User: The target is a DUF3658 domain-containing protein from Pantoea.

Target sequence: MMNFKTSIDIDEATCQEMILKECTHEWTSVTYIVADVMTETLEKYGKMEGDLAIEERLKYLASIGLIEIDDPSQRYGRYNVRLSKAYRTK

Starting nanobody, numbered sequentially: EVQLAESGGGLVEPGGSLRLSCAASGRTFDIFMTGWGRQAPGKQRELVATITNGGRIYYVDSVKGRFTISRDNAKNTVYLQMNSLKPEDTAVYYCNAFYFLSDGGADVSWGQGTQVTVSS

Backbone model:
């Protein structure tokens, strides 16, 4: 698997906070989330965070129940995400 | 498998303007960000401007207020309007596109580049 990767300058917690900030409770294409986080890191740190690293953090957030993925069988930027209601209520 | 074709480069006097165009073909449905980079002699390639599929735009500080990126999704084309050009803008300008791969992850394609020379 060949993936574009730039130098990683931000820690995992900061990346996760950026992802959560971009997500809403409405279903949104993962491509919008990844693109916005890449752009934000470029703005704040002068370097673009790698798309694979962002997707990995997004999948981690889904695994711990903070976000939802509408079709977890999709692996290729073709799924939607939203903030979990469970994240906010329990 | 995204192919990119740039046009619009050339020689221009300081203070002049150029408009670069970049047409994308191939797996364009999977593109989530497009933009422009440049490489001046003896320097590393730098990102100049990007635009996401949602419309979020980035500019490097040295071109803010002078360059405008725009995109026509129906034509799969991205533009860079360069105004108030300076000699330090002299570089080969490359179009890029970030796109998702079918088996996971993402990749970037770059065009072949178009020379922009700002000289009196």
């Amino acid at each position: 698997m060949m993936n574009f990767k730039t130098s990683i300058d931000i820690d995992e917690a900061t990346c996760q906070e950026m992802i959560l900030k971009e997500c809403t409770h409405e279903w949104t294409s993962v491509t919008y989330i990844v693109a916005d986080v890449m752009t934000e890191t470029l703005e704040k740190y002068g370097k673009m965070e790698g798309d694979l690293a962002i997707e990995e953090r997004l999948k981690y957030l889904a695994s711990i129940g903070l976000i939802e993925i509408d079709d977890p069988s999709q692996r290729y930027g073709r799924y939607n995400v939203r903030l979990s209601k469970a994240y906010r209520t329990k | 498998e995204v192919q990119l074709a740039e046009s619009g480069g050339g020689l221009v006097e300081p203070g002049g303007s150029l408009r670069l165009s970049c047409a994308a073909s191939g797996r364009t449905f999977d593109i989530f960000m497009t933009g422009w980079g440049r490489q001046a002699p003896g320097k590393q390639r730098e990102l100049v401007a990007t635009i996401t599929n949602g419309g979020r735009i980035y500019y490097v500080d040295s071109v803010k207020g002078r360059f405008t990126i725009s995109r026509d999704n129906a034509k799969n084309t991205v533009y860079l309007q360069m105004n108030s050009l300076k000699p330090e803008d002299t570089a080969v300008y490359y179009c890029n596109a970030f796109y998702f791969l079918s088996d996971g992850g993402a990749d970037v394609s770059w065009g072949q580049g178009t020379q922009v020379t700002v000289s009196s």

Expert: Every structure and binding effect described here comes from prediction, not from a laboratory test.

User: Is it correct to say that T52H outperforms the starting design?

Expert: Incorrect; it is predicted to underperform badly. Thr52, in CDR2, rests against the target's helical Ala35, and with histidine there is no reliable placement of the binder. The ring is probably too bulky for a spot so near the helix. The starting sequence remains the working design.

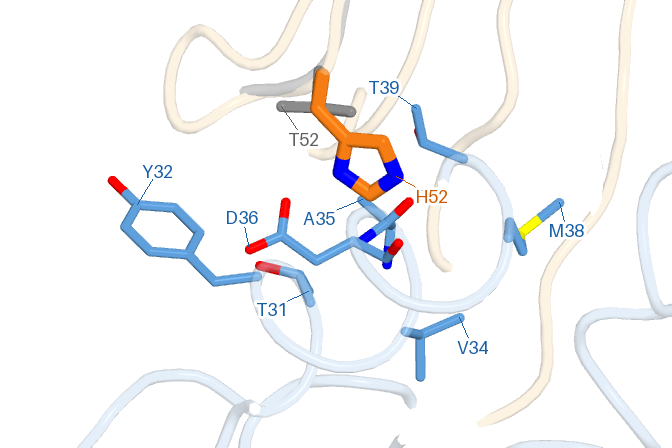
T52H near target Ala35, with the variant laid onto the earlier pose, the old side chain gray, the new one orange and target residues blue. The close-ups each come from a single predicted structure, whose polar contacts are dashed; the text follows the consensus of the predictions, so the two can differ.

User: If we make S102W, do we lose affinity?

Expert: No, predicted affinity is kept. Ser102, in CDR3, has no steady partner, and tryptophan only grazes the target's Arg75. The large ring finds little to cover, and serine stays.

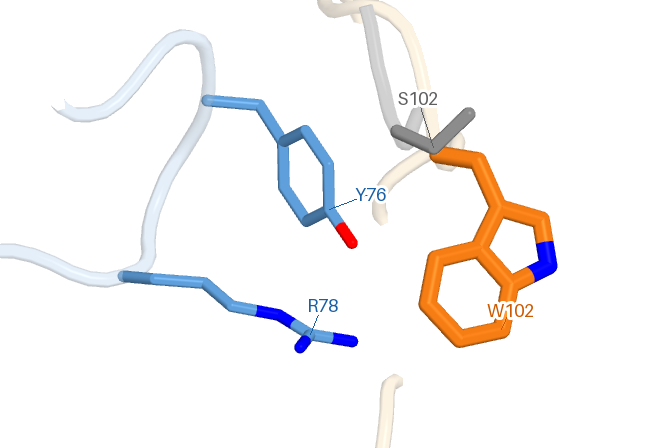
S102W beside target Tyr76 and Arg78.

User: How should M33I/V108S be ranked against the working design?

Expert: Above it in predicted binding, so the pair is carried forward. In CDR1, Ile33 keeps methionine's contacts with target Met38 and Met48 and adds Ala35. In CDR3, Ser108 only brushes target Asn3 and Phe4, where valine leaned on Phe4. The binder's Ala106 lets go of target Asp51, and its Arg27 no longer sits near the like-charged target Arg78. A stiffer, branched side chain may suit the nonpolar patch, but neither replacement can be credited alone.

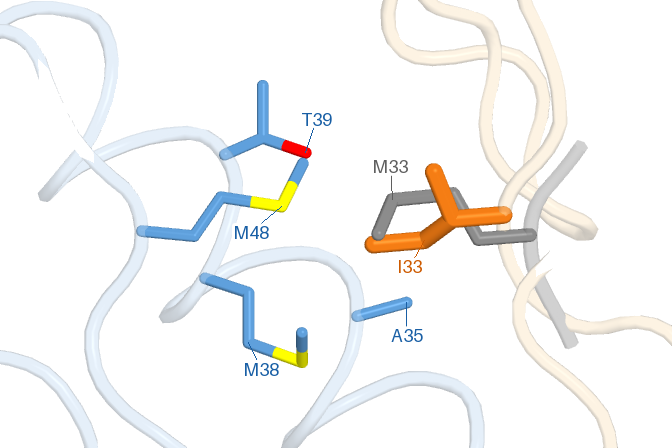
M33I among target Ala35, Met38, Thr39 and Met48.

User: Is it correct to say that F98Y outperforms the working design?

Expert: Correct; it is predicted to bind better and joins the working design. This CDR3 ring stays against target Met38 and Met48 while losing Phe4. The added hydroxyl shows no hydrogen bond to the target, so the contacts leave the gain unexplained.

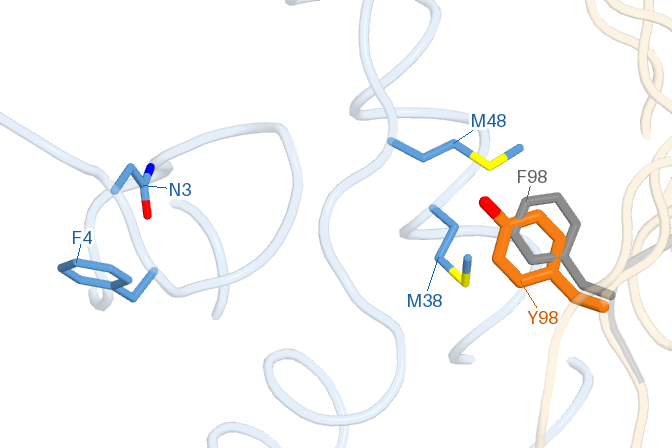
F98Y with target Asn3, Phe4, Met38 and Met48.

User: If we make T50P, do we lose affinity?

Expert: Yes, predicted affinity falls sharply, and no dependable complex emerges. Thr50, in CDR2, has only slight contact with target Leu42 and Met48. Proline lacks a backbone NH and restricts the chain, so it may distort the strand supporting this loop.

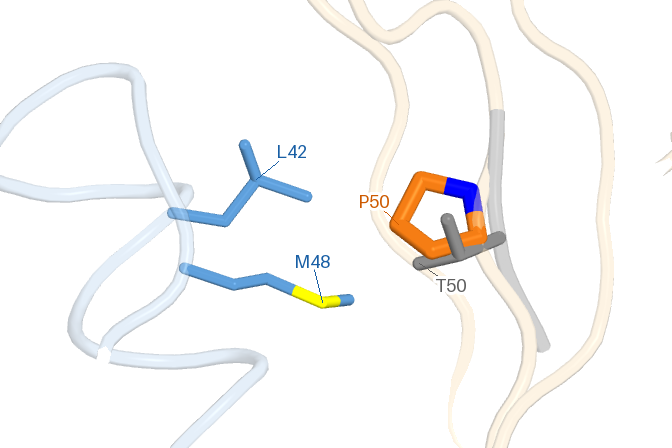
T50P near target Leu42 and Met48, with the variant laid onto the earlier pose.

User: How should T50N/S102D be ranked against the working design?

Expert: Below it in the predictions. Asn50 skims target Leu42 and Met48, as threonine does. In the working design, Ser102 now makes a backbone hydrogen bond to target Arg78; Asp102 loses it and merely brushes Arg75 and Arg78, with no salt bridge. The binder's Phe100 also leaves target Gly77. Either replacement could be responsible.

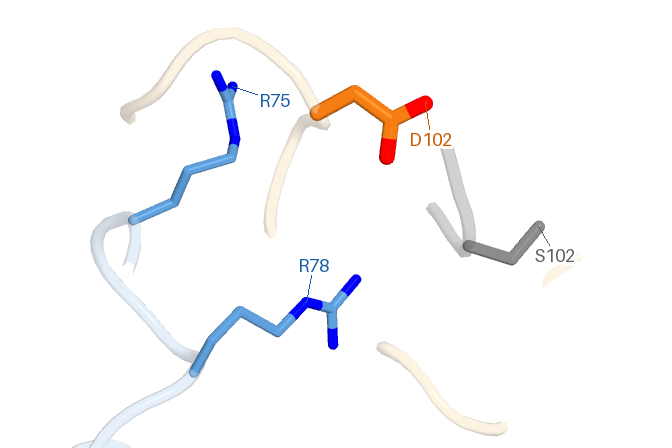
S102D near target Arg75 and Arg78, with the old binder laid onto the new pose.

User: Is it correct to say that S102N outperforms the working design?

Expert: Incorrect; predicted performance is on par. Asn102 keeps the backbone hydrogen bond to target Arg78 and adds another through its side chain. That bond may do little more than replace one to water, and serine stays.

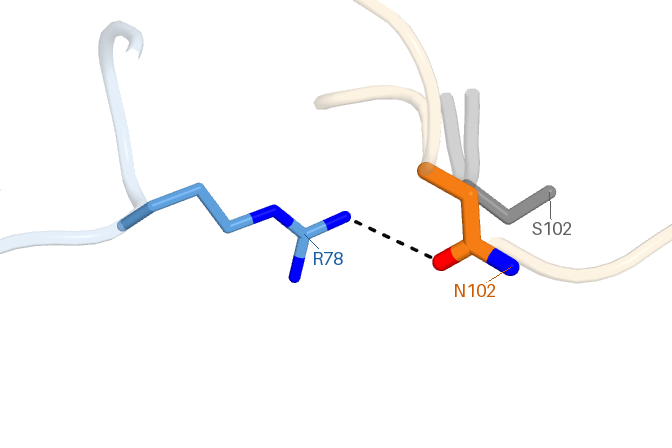
S102N beside target Arg78.

User: If we make S102A, do we lose affinity?

Expert: No, modelled affinity holds. Ala102 gives up the backbone bond and lies loosely by target Arg75 and Arg78. The bond therefore looks dispensable, and losing it is unlikely to be the whole explanation for T50N/S102D. The working design is unchanged.

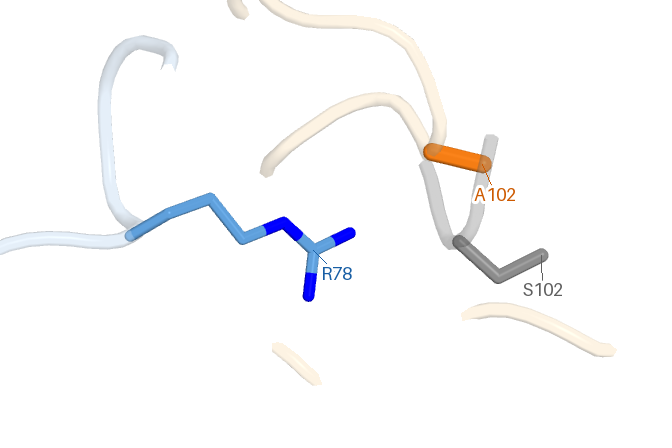
S102A beside target Arg78.

User: How should F100I be ranked against the working design?

Expert: Above it in computed binding, and Ile100 is carried forward. This CDR3 side chain meets the same target residues as phenylalanine: Thr31, Tyr76 and Gly77. In the binder's CDR1, Phe29 now settles against target Arg78, and Asp30 hydrogen-bonds to target Thr31. The smaller hydrophobic side chain plausibly fills the site while letting the neighbouring loop sit better.

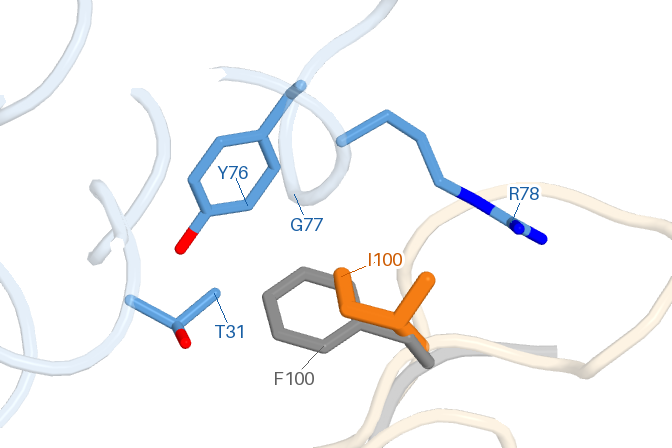
F100I among target Thr31, Tyr76, Gly77 and Arg78.

User: Is it correct to say that Y58W outperforms the working design?

Expert: Incorrect; the two are predicted to perform alike. Either ring at this CDR2 position lies against target Leu42 and Glu43, while the binder's Arg56 loses contact with target Asp36 in the variant. Tyrosine seems to cover the available surface already, and it stays.

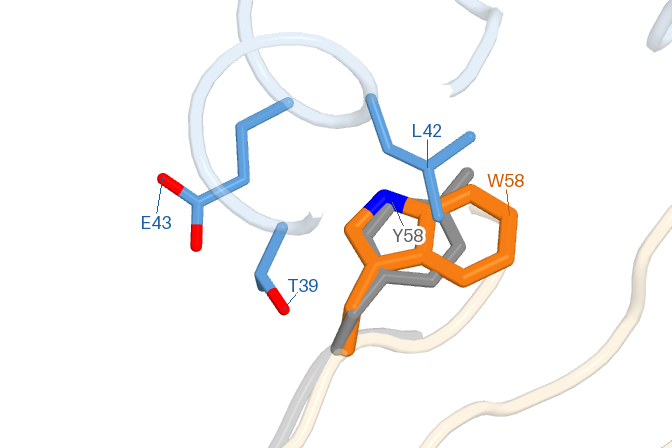
Y58W with target Thr39, Leu42 and Glu43.

User: If we make G105L, do we lose affinity?

Expert: No, the expected affinity is about the same. Leucine, like glycine, only grazes target Arg75 from CDR3, apparently finding no hydrophobic pocket. The binder's Leu101 loses its backbone hydrogen bond to target Arg78 at no clear cost. Gly105 is retained.

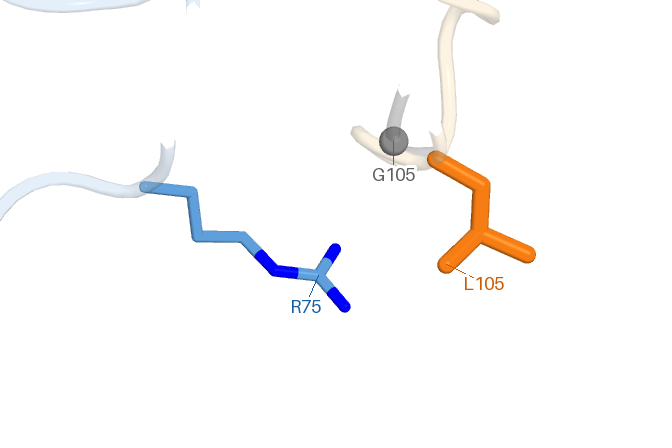
G105L near target Arg75.

User: How should F29E/S108F be ranked against the working design?

Expert: Below it in predicted binding. Phe29 lies against target Arg78, whereas Glu29 finds no lasting partner despite its complementary charge. Phe108 reaches target Phe4, where serine only brushes Met1 and Met2. The binder's Asp30 trades its bond to target Thr31 for a salt bridge with Arg78, and its Tyr98 gains a hydrogen bond to Asp51 but leaves Met48. Ile100 also loses target Tyr76. The lost packing may outweigh the new contacts, though the two replacements cannot be separated.

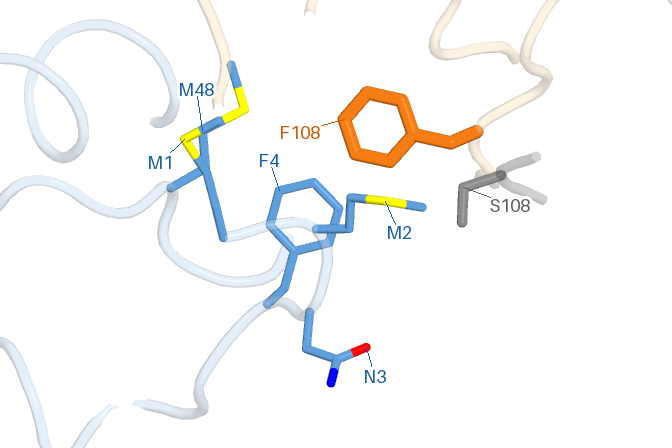
S108F with target Met1, Met2, Asn3, Phe4 and Met48.

User: Is it correct to say that I100P outperforms the working design?

Expert: Incorrect; its predicted binding is far weaker. Pro100 keeps target Gly77 but loses Thr31 and Tyr76. The CDR1 contacts that arrived with isoleucine vanish, and the framework's Leu47 leaves target Met48. A new hydrogen bond from Tyr98 to target Asp51 does not compensate. Proline probably fills the site poorly and constrains CDR3.

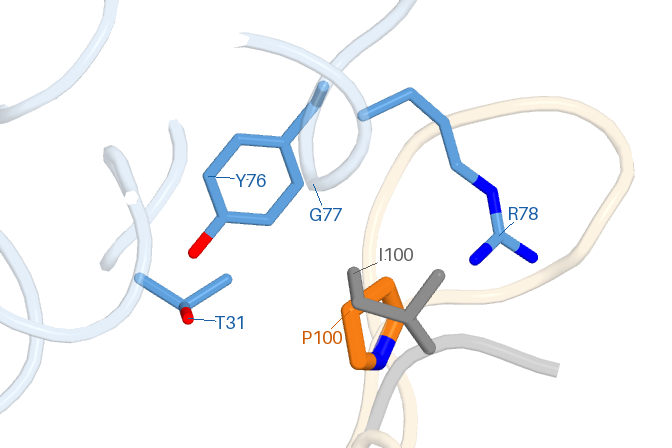
I100P among target Thr31, Tyr76, Gly77 and Arg78.

User: If we make D107R, do we lose affinity?

Expert: No, affinity is predicted to hold. Asp107, in CDR3, only skims target Met1 and Met2, and arginine has no consistent contact. Charge seems to matter little at this edge, and aspartate stays.

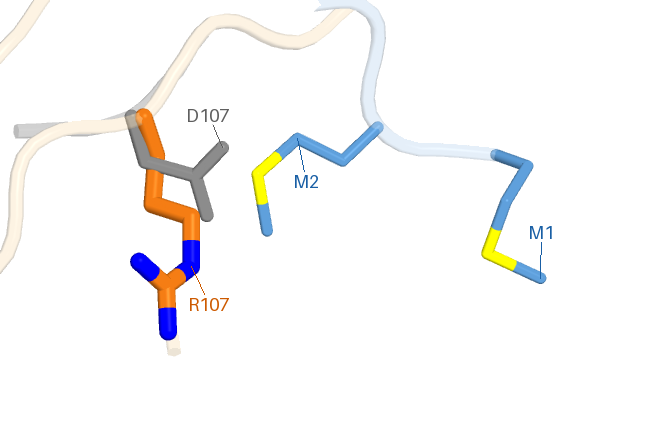
D107R near target Met1 and Met2.

User: How should I33Y/D107W be ranked against the working design?

Expert: Far below it in the predictions. Tyr33 holds target Met48 but loses Ala35 and Met38, and Trp107 finds no steady partner. The binder's Leu47 leaves target Leu42, and its Tyr98 leaves Met48. Its Phe32 gains target Val34 and Tyr76, while Asp30 switches from Thr31 to Arg78. The nonpolar centre appears loosened, but this step cannot say which replacement does it.

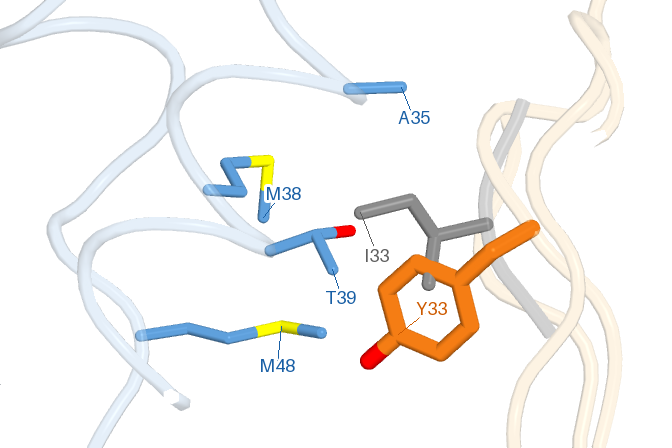
I33Y with target Ala35, Met38, Thr39 and Met48.

User: Is it correct to say that S102F/G104M outperforms the working design?

Expert: Incorrect; it is predicted to underperform. The binder shifts, and Phe102 exchanges serine's bond to target Arg78 for a broad site including Thr31, Val34, Asp51 and Tyr76. Met104, also in CDR3, grazes target Leu52 instead of Arg75 and Arg78. Ile100 gains target Val34, Ala35 and Met38, but CDR1 suffers: Phe29, Asp30 and Phe32 lose target Arg78, Thr31 and Ala35, respectively. The new packing may come at the expense of the overall fit.

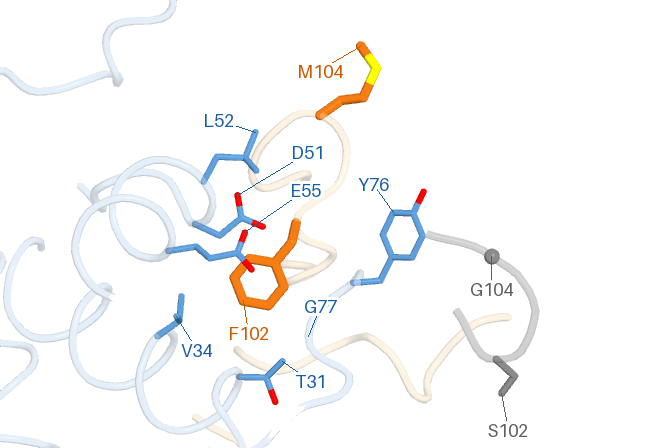
S102F/G104M with target Thr31, Val34, Asp51, Leu52 and Tyr76, the old binder laid onto the new pose.

User: If we make G104E, do we lose affinity?

Expert: Yes, predicted affinity falls. The binder again shifts, leaving Glu104 loosely by target Leu52. Phe29 and Leu101 lose target Arg78, and Asp30 leaves Thr31 for a salt bridge with that arginine, which the binder's like-charged Arg27 now approaches. Since both variants at 104 move the binder, the loop may need glycine's flexibility or small size.

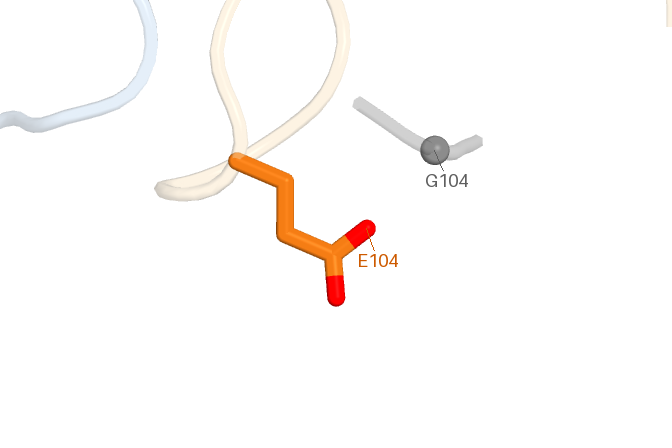
G104E, with the old binder laid onto the new pose and no target residue close enough to draw.

User: How should R56D/S108L be ranked against the working design?

Expert: Far below it in modelled binding, with no trustworthy pose for either new side chain. Arg56, in CDR2, forms salt bridges with target Glu22 and Glu43 and lies along Asp36 and Thr39, while Ser108 is peripheral. Aspartate would probably be repelled by that acidic patch, although Leu108 may contribute to the loss.

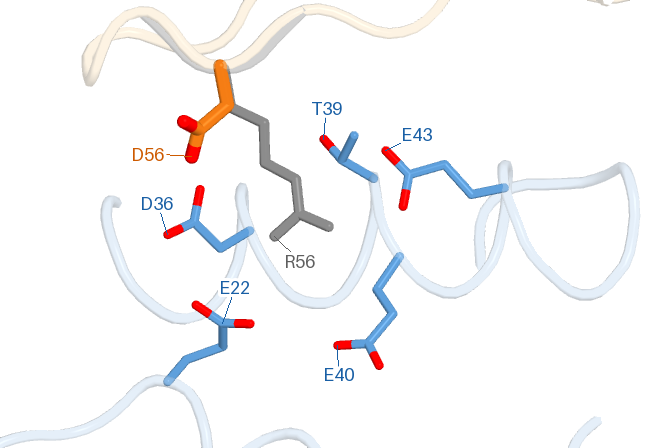
R56D near target Glu22, Asp36, Thr39, Glu40 and Glu43, with the variant laid onto the earlier pose.

User: Is it correct to say that I33Y alone outperforms the working design?

Expert: Incorrect; it is level in the predictions, so isoleucine stays. Tyr33 keeps target Ala35, Met38 and Met48 and adds Thr39. The binder's Phe32 loses target Ala35, and its Tyr98 gains Asp51. The site evidently has room for a ring, so the earlier loss with I33Y/D107W points to Trp107 or to the combination.

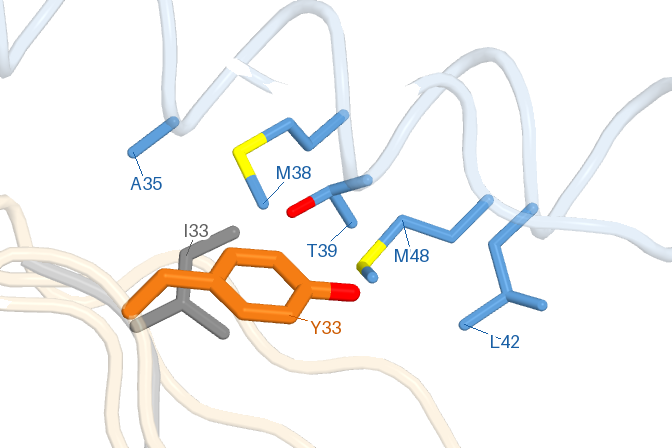
I33Y among target Ala35, Met38, Thr39, Leu42 and Met48.

User: Which design comes out best overall?

Expert: The one carrying M33I/F98Y/F100I/V108S. It is predicted to bind far better than the start, with a confidently modelled interface.

Final sequence: EVQLAESGGGLVEPGGSLRLSCAASGRTFDIFITGWGRQAPGKQRELVATITNGGRIYYVDSVKGRFTISRDNAKNTVYLQMNSLKPEDTAVYYCNAYYILSDGGADSSWGQGTQVTVSS

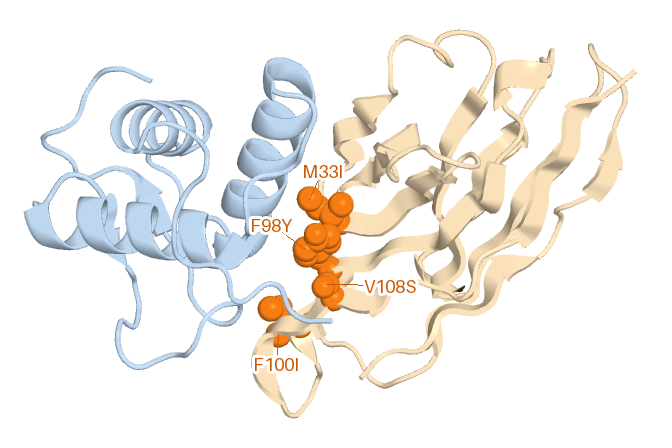
The whole final complex, with the target pale blue, the binder pale orange and side chains that differ from the start as orange spheres.

User: What does this target want from a binder?

Expert: The predictions favor nonpolar cover over the target's Ala35, Met38, Leu42 and Met48. The binder supplies it through Phe32, Leu47, isoleucine or tyrosine at 33, tyrosine at 98 and an aromatic ring at 58, with compact Thr52 against the helix. Between target Thr31 and Tyr76, they favor isoleucine at 100 over phenylalanine, accompanied by Phe29 against target Arg78 and Asp30 bonded to Thr31. The acidic patch at target Glu22 and Glu43 appears to want a long, positive side chain like Arg56, though that position never changes alone.

They disfavor proline at 50 or 100, histidine at 52 and replacing Gly104. Larger residues at 108 and tryptophan at 107 appear only in losing pairs, so they are suspect but unproven. Single replacements at 102, 105 and 107 make little predicted difference, and an extra hydrogen bond or salt bridge brings no predicted gain when the central packing is lost.